# Minibinder substitutions against a Mycetocola metallopeptidase

Target, a metallopeptidase from Mycetocola: MDPRLPPWWGTLFDPSDTAQARVEDDVENADYAAGIVTLGSARWRIRTARLTPTKPGGFVSAWRRGEGGITEPFTADPTLAGMIVFIEDREHRGAFIWDTATLTELGILHSSAHPGKRGFRVYPSWCTGLNRQAEATQRRQAAGFVELRA

Starting binder: MRFIIRIGGRRIVLEFETDDEEEAERVAREIFRVVREIYESATSEDDLEERLELMIEFFHHYFASEGKGLQLRIYLVDDDDDVSLEEVD

This is the structural model for those sequences.
């Protein structure tokens, strides 16, 4: 079992896709369990969000090293289907599964419409008491969110 | 070691605990470039505030995490409208 995948990850996906899953390196962002998982015929960038005690949701880094050692947001990579962000908070477990178009729409990827984000917060459906801006972000993120049932 | 970025009526203060002045200056210039990108691309005051908060949060995580070893604190102070970067000791 690859340590970059949470132990419960397989229950979110079709068993036929998980049976042959492999994780390649995606060496930047190691504190977020960065990797690239192959599920069936598709390759997905993976992250595990980190919780912070004073804020709802989790934080995710999604950057690459540019020239001179600087950080840059990702651009669309045609070899990847998108990104999977795992998150766990006590008994709540789930994943955001966002294809490339959704990542672009959320402004995570650099594009003509968005400069991109080096890091961002995720708000799973179980987060409550959010301020107006965080609640709006939660709504935009929700279409890709899958919660593991207890 | 301290740098101040003045932009849009705000001061963004970068405090480094390091003896490596060249590395601190290089990092400060990278952060200044990112701050300028945010100001140039933001679509509203709310968007600007969110992006600045995310940028600060990102760099705090980045420098607290593996491989950097550079201690950095970033915080905002409301101030004037000039755009600059300066070092203060």

All structures and binding outcomes here were predicted computationally, not measured.

## The aromatic and basic patches facing helix 2

Relative to the starting design, the first parent, Y62R made the binder a poorer predicted partner for the target. Tyr62, on the binder's second helix, had rested against target Trp63 and Thr71 and hydrogen-bonded to Arg65. The variant could not be placed reliably, perhaps because it set one arginine beside another.

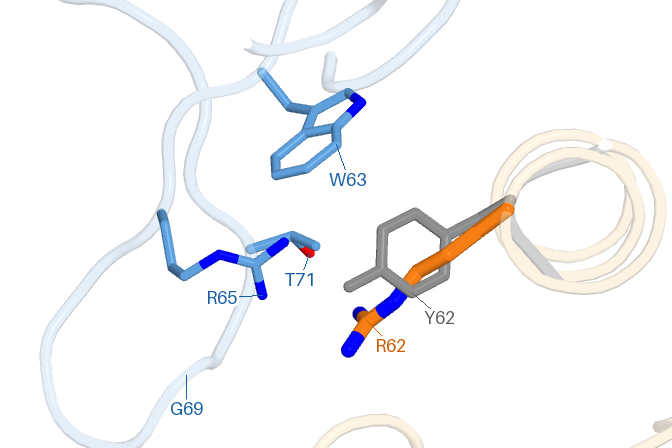
Y62R laid onto the parent's pose near target Trp63, Arg65 and Thr71, with the old side chain gray, the new one orange and target residues blue. Dashes in these pictures mark polar contacts in a single prediction; a bond that most other predictions lack is treated as absent in the text.

Bearing F58M, the binder was predicted to bind far less strongly. Phe58, one turn earlier on the helix, had nestled against target Trp63, Thr71 and Arg118. With methionine no dependable complex emerged, suggesting that a flexible chain could not replace the flat ring.

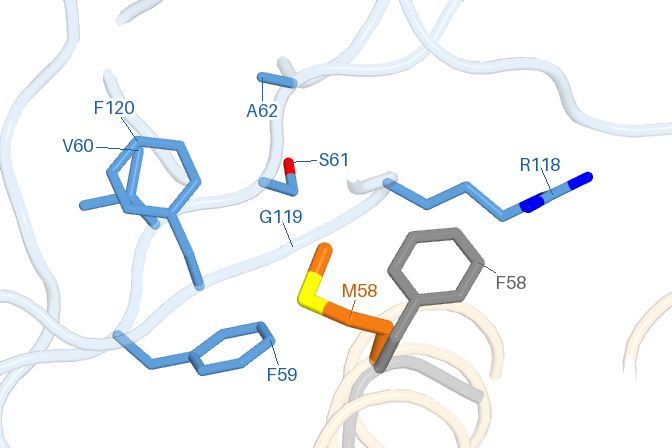
F58M laid onto the parent's pose near target Phe59, Ser61, Arg118 and Gly119.

In silico, the K68Q variant's affinity was on par with the parent's. Neither lysine nor glutamine made a lasting target contact from this binder loop, and the parent was kept.

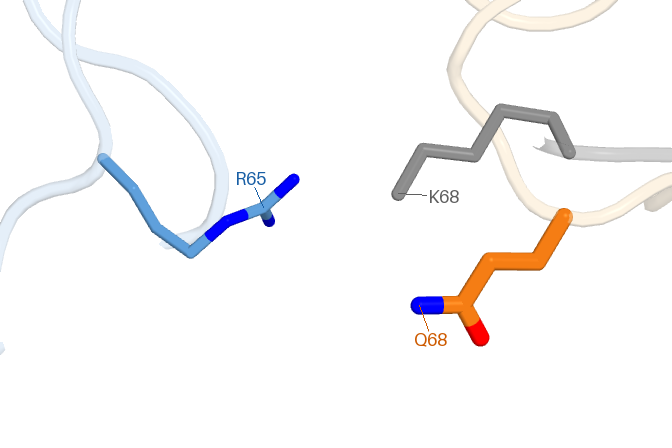
K68Q with target Arg65.

According to the prediction, E57V made the binder much worse at holding the target. Glu57, on helix 2, had formed salt bridges with target Lys55 and Arg121 while lying against Phe59. Valine has no charge to offer that basic pair, which probably explains why the binding mode became uncertain.

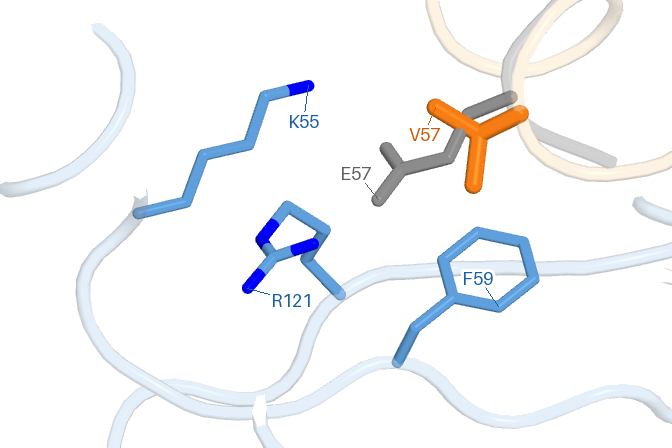
E57V laid onto the parent's pose near target Lys55, Phe59 and Arg121.

Had D47R been adopted, the target would have been held more weakly, by the model's estimate. Binder Asp47 only grazed target Gln133, so lost contacts hardly explain why the variant had no clear placement. A positive charge may have been unwelcome near target Arg140.

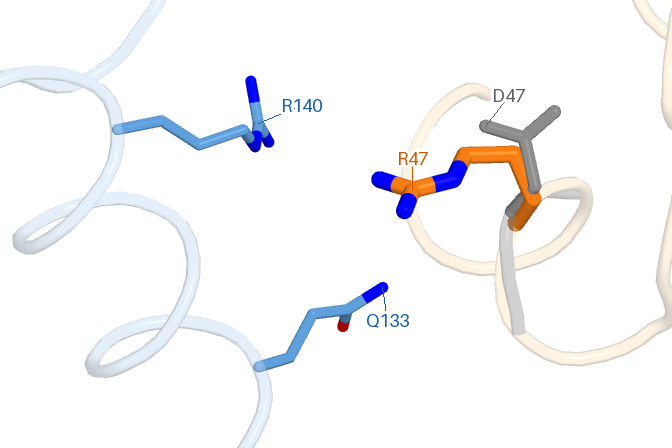
D47R laid onto the parent's pose near target Gln133 and Arg140.

Relative to the parent, H61R made a far poorer binder in the prediction. His61, on helix 2, had hydrogen-bonded to target Tyr32 and leaned on Phe59. The arginine variant found no convincing position, so this site seemed to suit a compact polar ring better than a long cation.

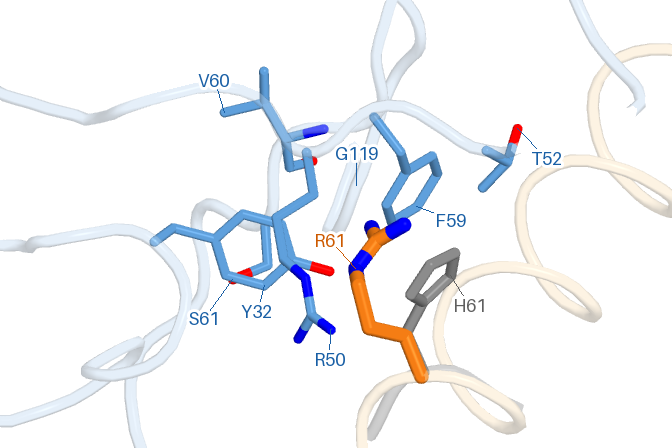
H61R laid onto the parent's pose near target Tyr32, Arg50 and Phe59.

## Around target Phe59 and Phe120

With L54N, the binder was predicted to bind more strongly, and this variant became the parent. Leu54, on helix 2, had pressed against target Phe120, whereas asparagine only brushed Phe59, Gly119, Phe120 and Arg121. Binder Phe58 meanwhile gained contacts with target Phe59, Ser61 and Gly119, although binder Glu30 lost its hydrogen bonds to target Thr71. The smaller, polar side chain may have let the neighboring ring settle more fully.

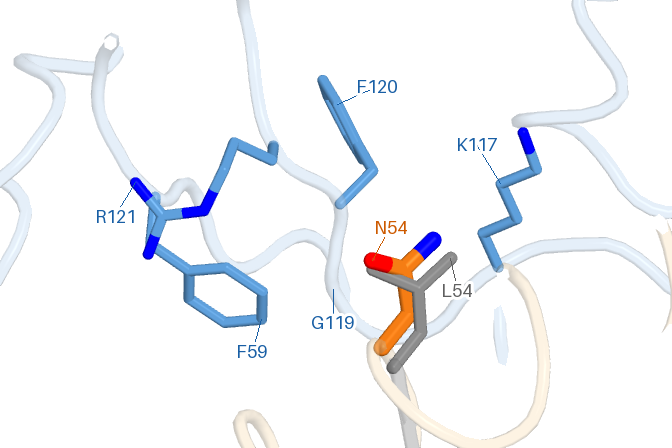
L54N with target Phe59, Gly119, Phe120 and Arg121.

The computed affinity of the E57L variant declined relative to the new parent. Leucine stayed against target Phe59 but gave up the glutamate's salt bridges to Lys55 and Arg121 and its hydrogen bond to Thr52. Binder Glu53 picked up target Lys55, apparently without making good the loss. As with valine, a nonpolar side chain seemed insufficient here.

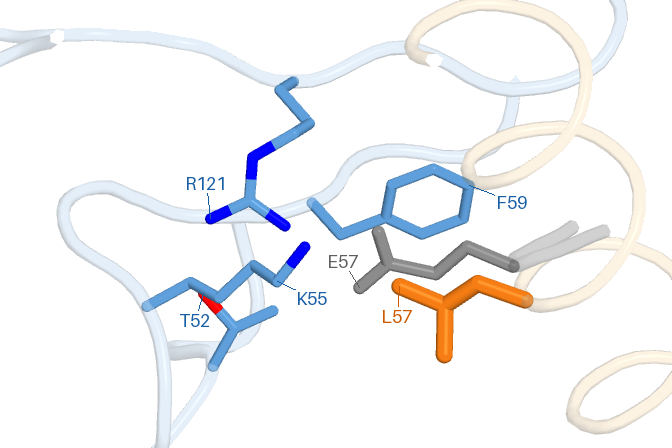
E57L with target Thr52, Lys55, Phe59 and Arg121.

According to the model, E30Y+R33S+N54F left the binder far worse at holding the target, and it docked differently. On helix 1, Glu30 had touched target Ile70 and paired with Arg118, while tyrosine made no stable contact. Binder position 33 had none before or after. Phe54 now lay against target Trp63, Thr71 and Arg118, the patch occupied by Phe58 in the parent. The new ring may have competed for that site, but the step did not separate the three substitutions.

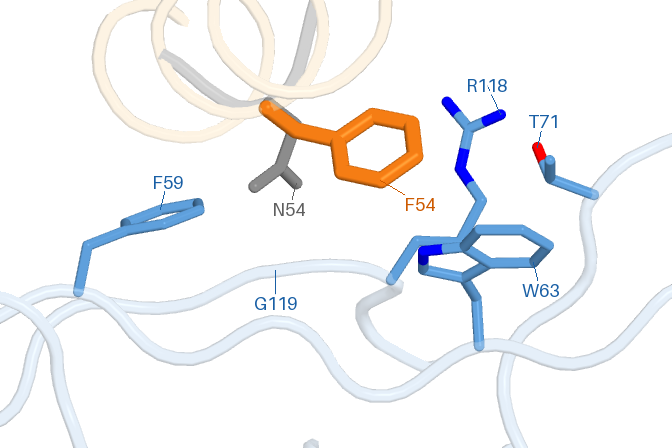
N54F with target Trp63, Thr71 and Arg118, the old binder laid onto the new pose.

Adopting F58Y was expected to loosen the hold on the target. Tyrosine kept the contacts with target Trp63, Thr71, Arg118 and Gly119 and added a hydrogen bond to Thr71, but lost Phe59 and Ser61. Accommodating the hydroxyl probably cost more in fit than the bond returned.

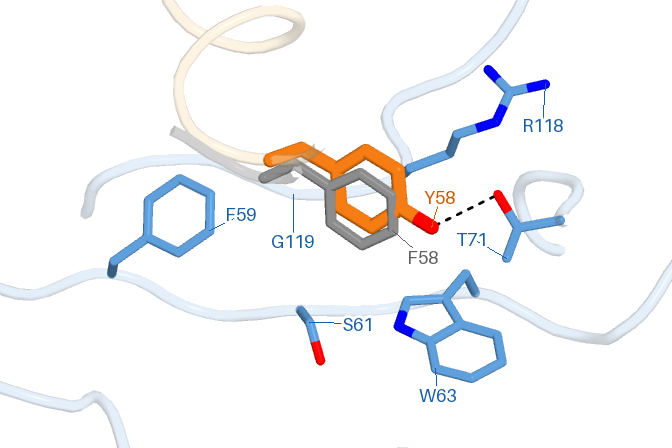
F58Y with target Phe59, Ser61, Trp63, Thr71, Arg118 and Gly119.

## Along helix 2, from target Gln133 to Asp31

Compared with the parent, E50D+N54K+S65T gave a much poorer predicted binder, with no trustworthy complex. Binder Glu50 had hydrogen-bonded to target Gln133 and Thr137, Asn54 had sat lightly by Arg121 and its neighbors, and Ser65 had hydrogen-bonded to target Asp31. Aspartate's shorter reach, lysine's charge in basic surroundings or threonine's extra methyl could each have contributed.

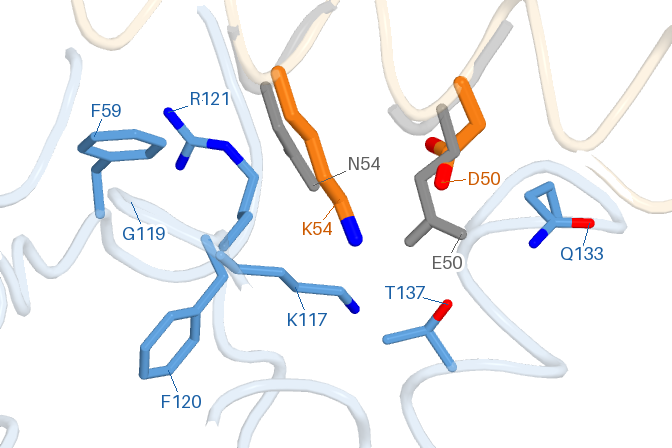
E50D+N54K laid onto the parent's pose near target Lys117, Arg121, Gln133 and Thr137.

Bearing E66D, the binder bound with essentially unchanged predicted strength, and the parent stayed. At the end of helix 2, Glu66 had touched target Trp63, whereas aspartate sat near the like-charged Asp31. Elsewhere, binder Asp46 gained a backbone hydrogen bond to target Gln133 and binder Arg51 met target Pro115, so small gains and losses may have canceled.

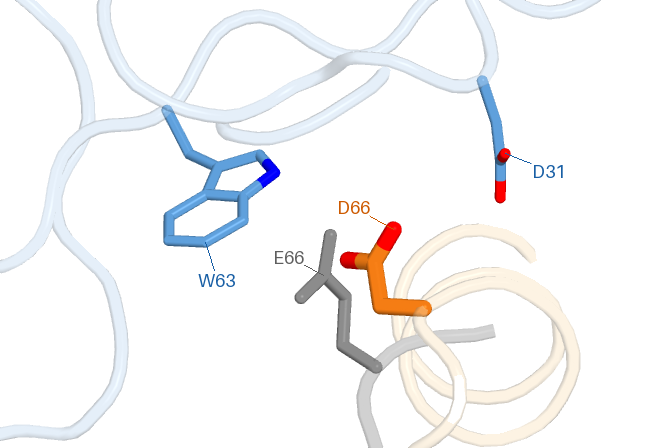
E66D with target Asp31 and Trp63.

In silico, the F58I variant's affinity fell far below the parent's. Isoleucine reached most of the ring's partners but missed target Thr71. Binder Glu50 also lost its hydrogen bond to target Thr137, and binder Glu57 its salt bridge to target Lys55, despite new contacts elsewhere. Together with methionine and tyrosine, this suggested that the site required phenylalanine's particular shape.

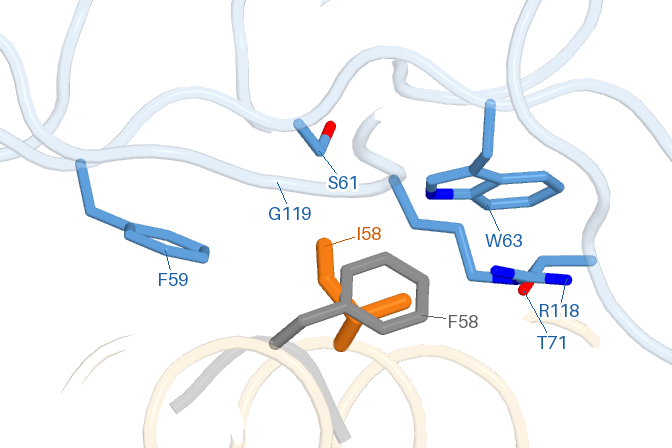
F58I with target Phe59, Ser61, Trp63, Thr71, Arg118 and Gly119.

The prediction for E57K was a binder far worse at holding the target, with no settled binding mode. The substitution put a positive charge where glutamate had engaged target Thr52, Lys55 and Arg121. Repulsion probably compounded the loss of the acid already seen with valine and leucine.

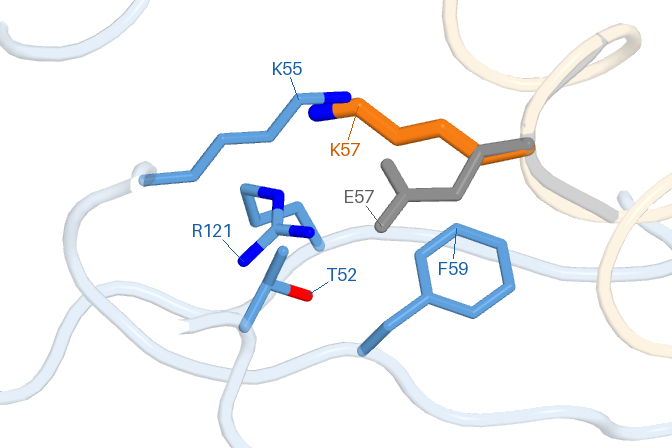
E57K laid onto the parent's pose near target Thr52, Lys55, Phe59 and Arg121.

## The target's Pro115 loop and Trp63

With R51D adopted, the model expected the target to be held more tightly, and the variant became the parent. Arg51, on helix 2, had only skimmed target His114 and Pro115. Aspartate formed a salt bridge with Lys117 on the same loop, likely turning an unfavorable charge into a complementary one.

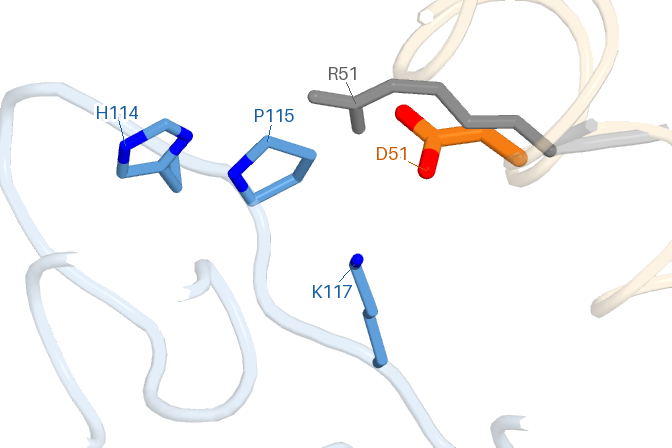
R51D with target His114, Pro115 and Lys117.

Relative to that parent, S41A+Y62L+Q71R made a better predicted binder and was carried forward. On helix 1, Ala41 lay against target Pro115 as serine had. Leu62 kept tyrosine's contact with target Trp63 but not those with Thr71 and Arg65, and binder Glu66 now paired with target Arg65 and no longer sat near target Glu28. Position 71, on a binder strand, had no persistent target contact in either form. Leucine may have made room for the new salt bridge, but no substitution was tested alone.

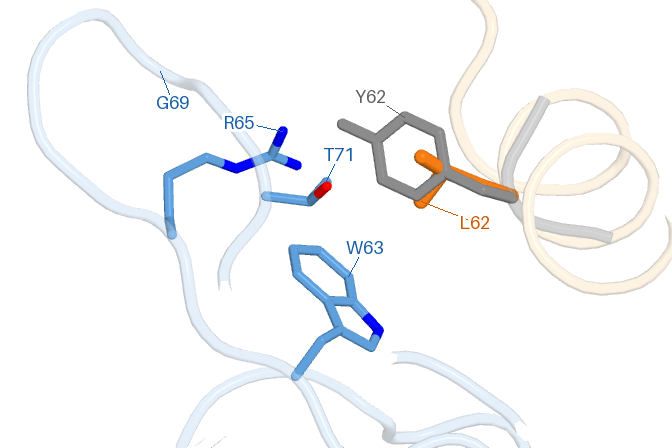
Y62L with target Trp63, Arg65 and Thr71.

## What the target wants

The best design carried S41A+R51D+L54N+Y62L+Q71R. It was predicted to bind far better than the start, with a confidently modeled interface.

Its sequence: MRFIIRIGGRRIVLEFETDDEEEAERVAREIFRVVREIYEAATSEDDLEEDLENMIEFFHHLFASEGKGLRLRIYLVDDDDDVSLEEVD

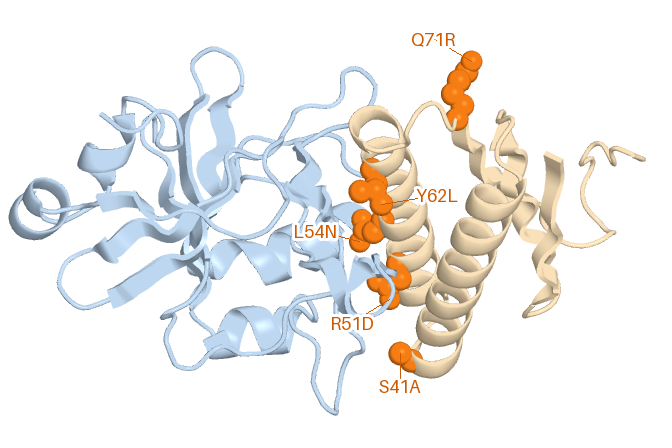
The final complex, with the target pale blue, the binder pale orange and side chains that differ from the start as orange spheres.

The predictions favored an interface carried by binder helix 2. At its center, Phe58 fitted among target Phe59, Ser61, Trp63, Thr71, Arg118 and Gly119, and His61 met Tyr32 and Phe59. Binder position 54 did best as the small, polar asparagine, which in the final model touched target Phe120 and hydrogen-bonded to the Arg121 backbone. Position 62 accepted tyrosine or leucine against target Trp63.

Around this core, the predictions favored acids facing the target's basic residues, most clearly Glu57 for target Lys55 and Arg121, and Asp51 for target Lys117. The final model also paired binder Glu37, Asp46, Glu50 and Glu66 with target Arg118, Arg132, Arg140 and Arg65, respectively, though these pairs were not individually shown to matter. Helix 1 added binder Glu30 against target Ile70 and Thr71, and Ala41 against target Pro115.

The predictions argued against new positive charges at binder positions 47, 57, 61 and 62, nonpolar residues at 57, and even close relatives of phenylalanine at 58. Lysine and phenylalanine at 54 remained suspect, having appeared only in combinations that fared badly.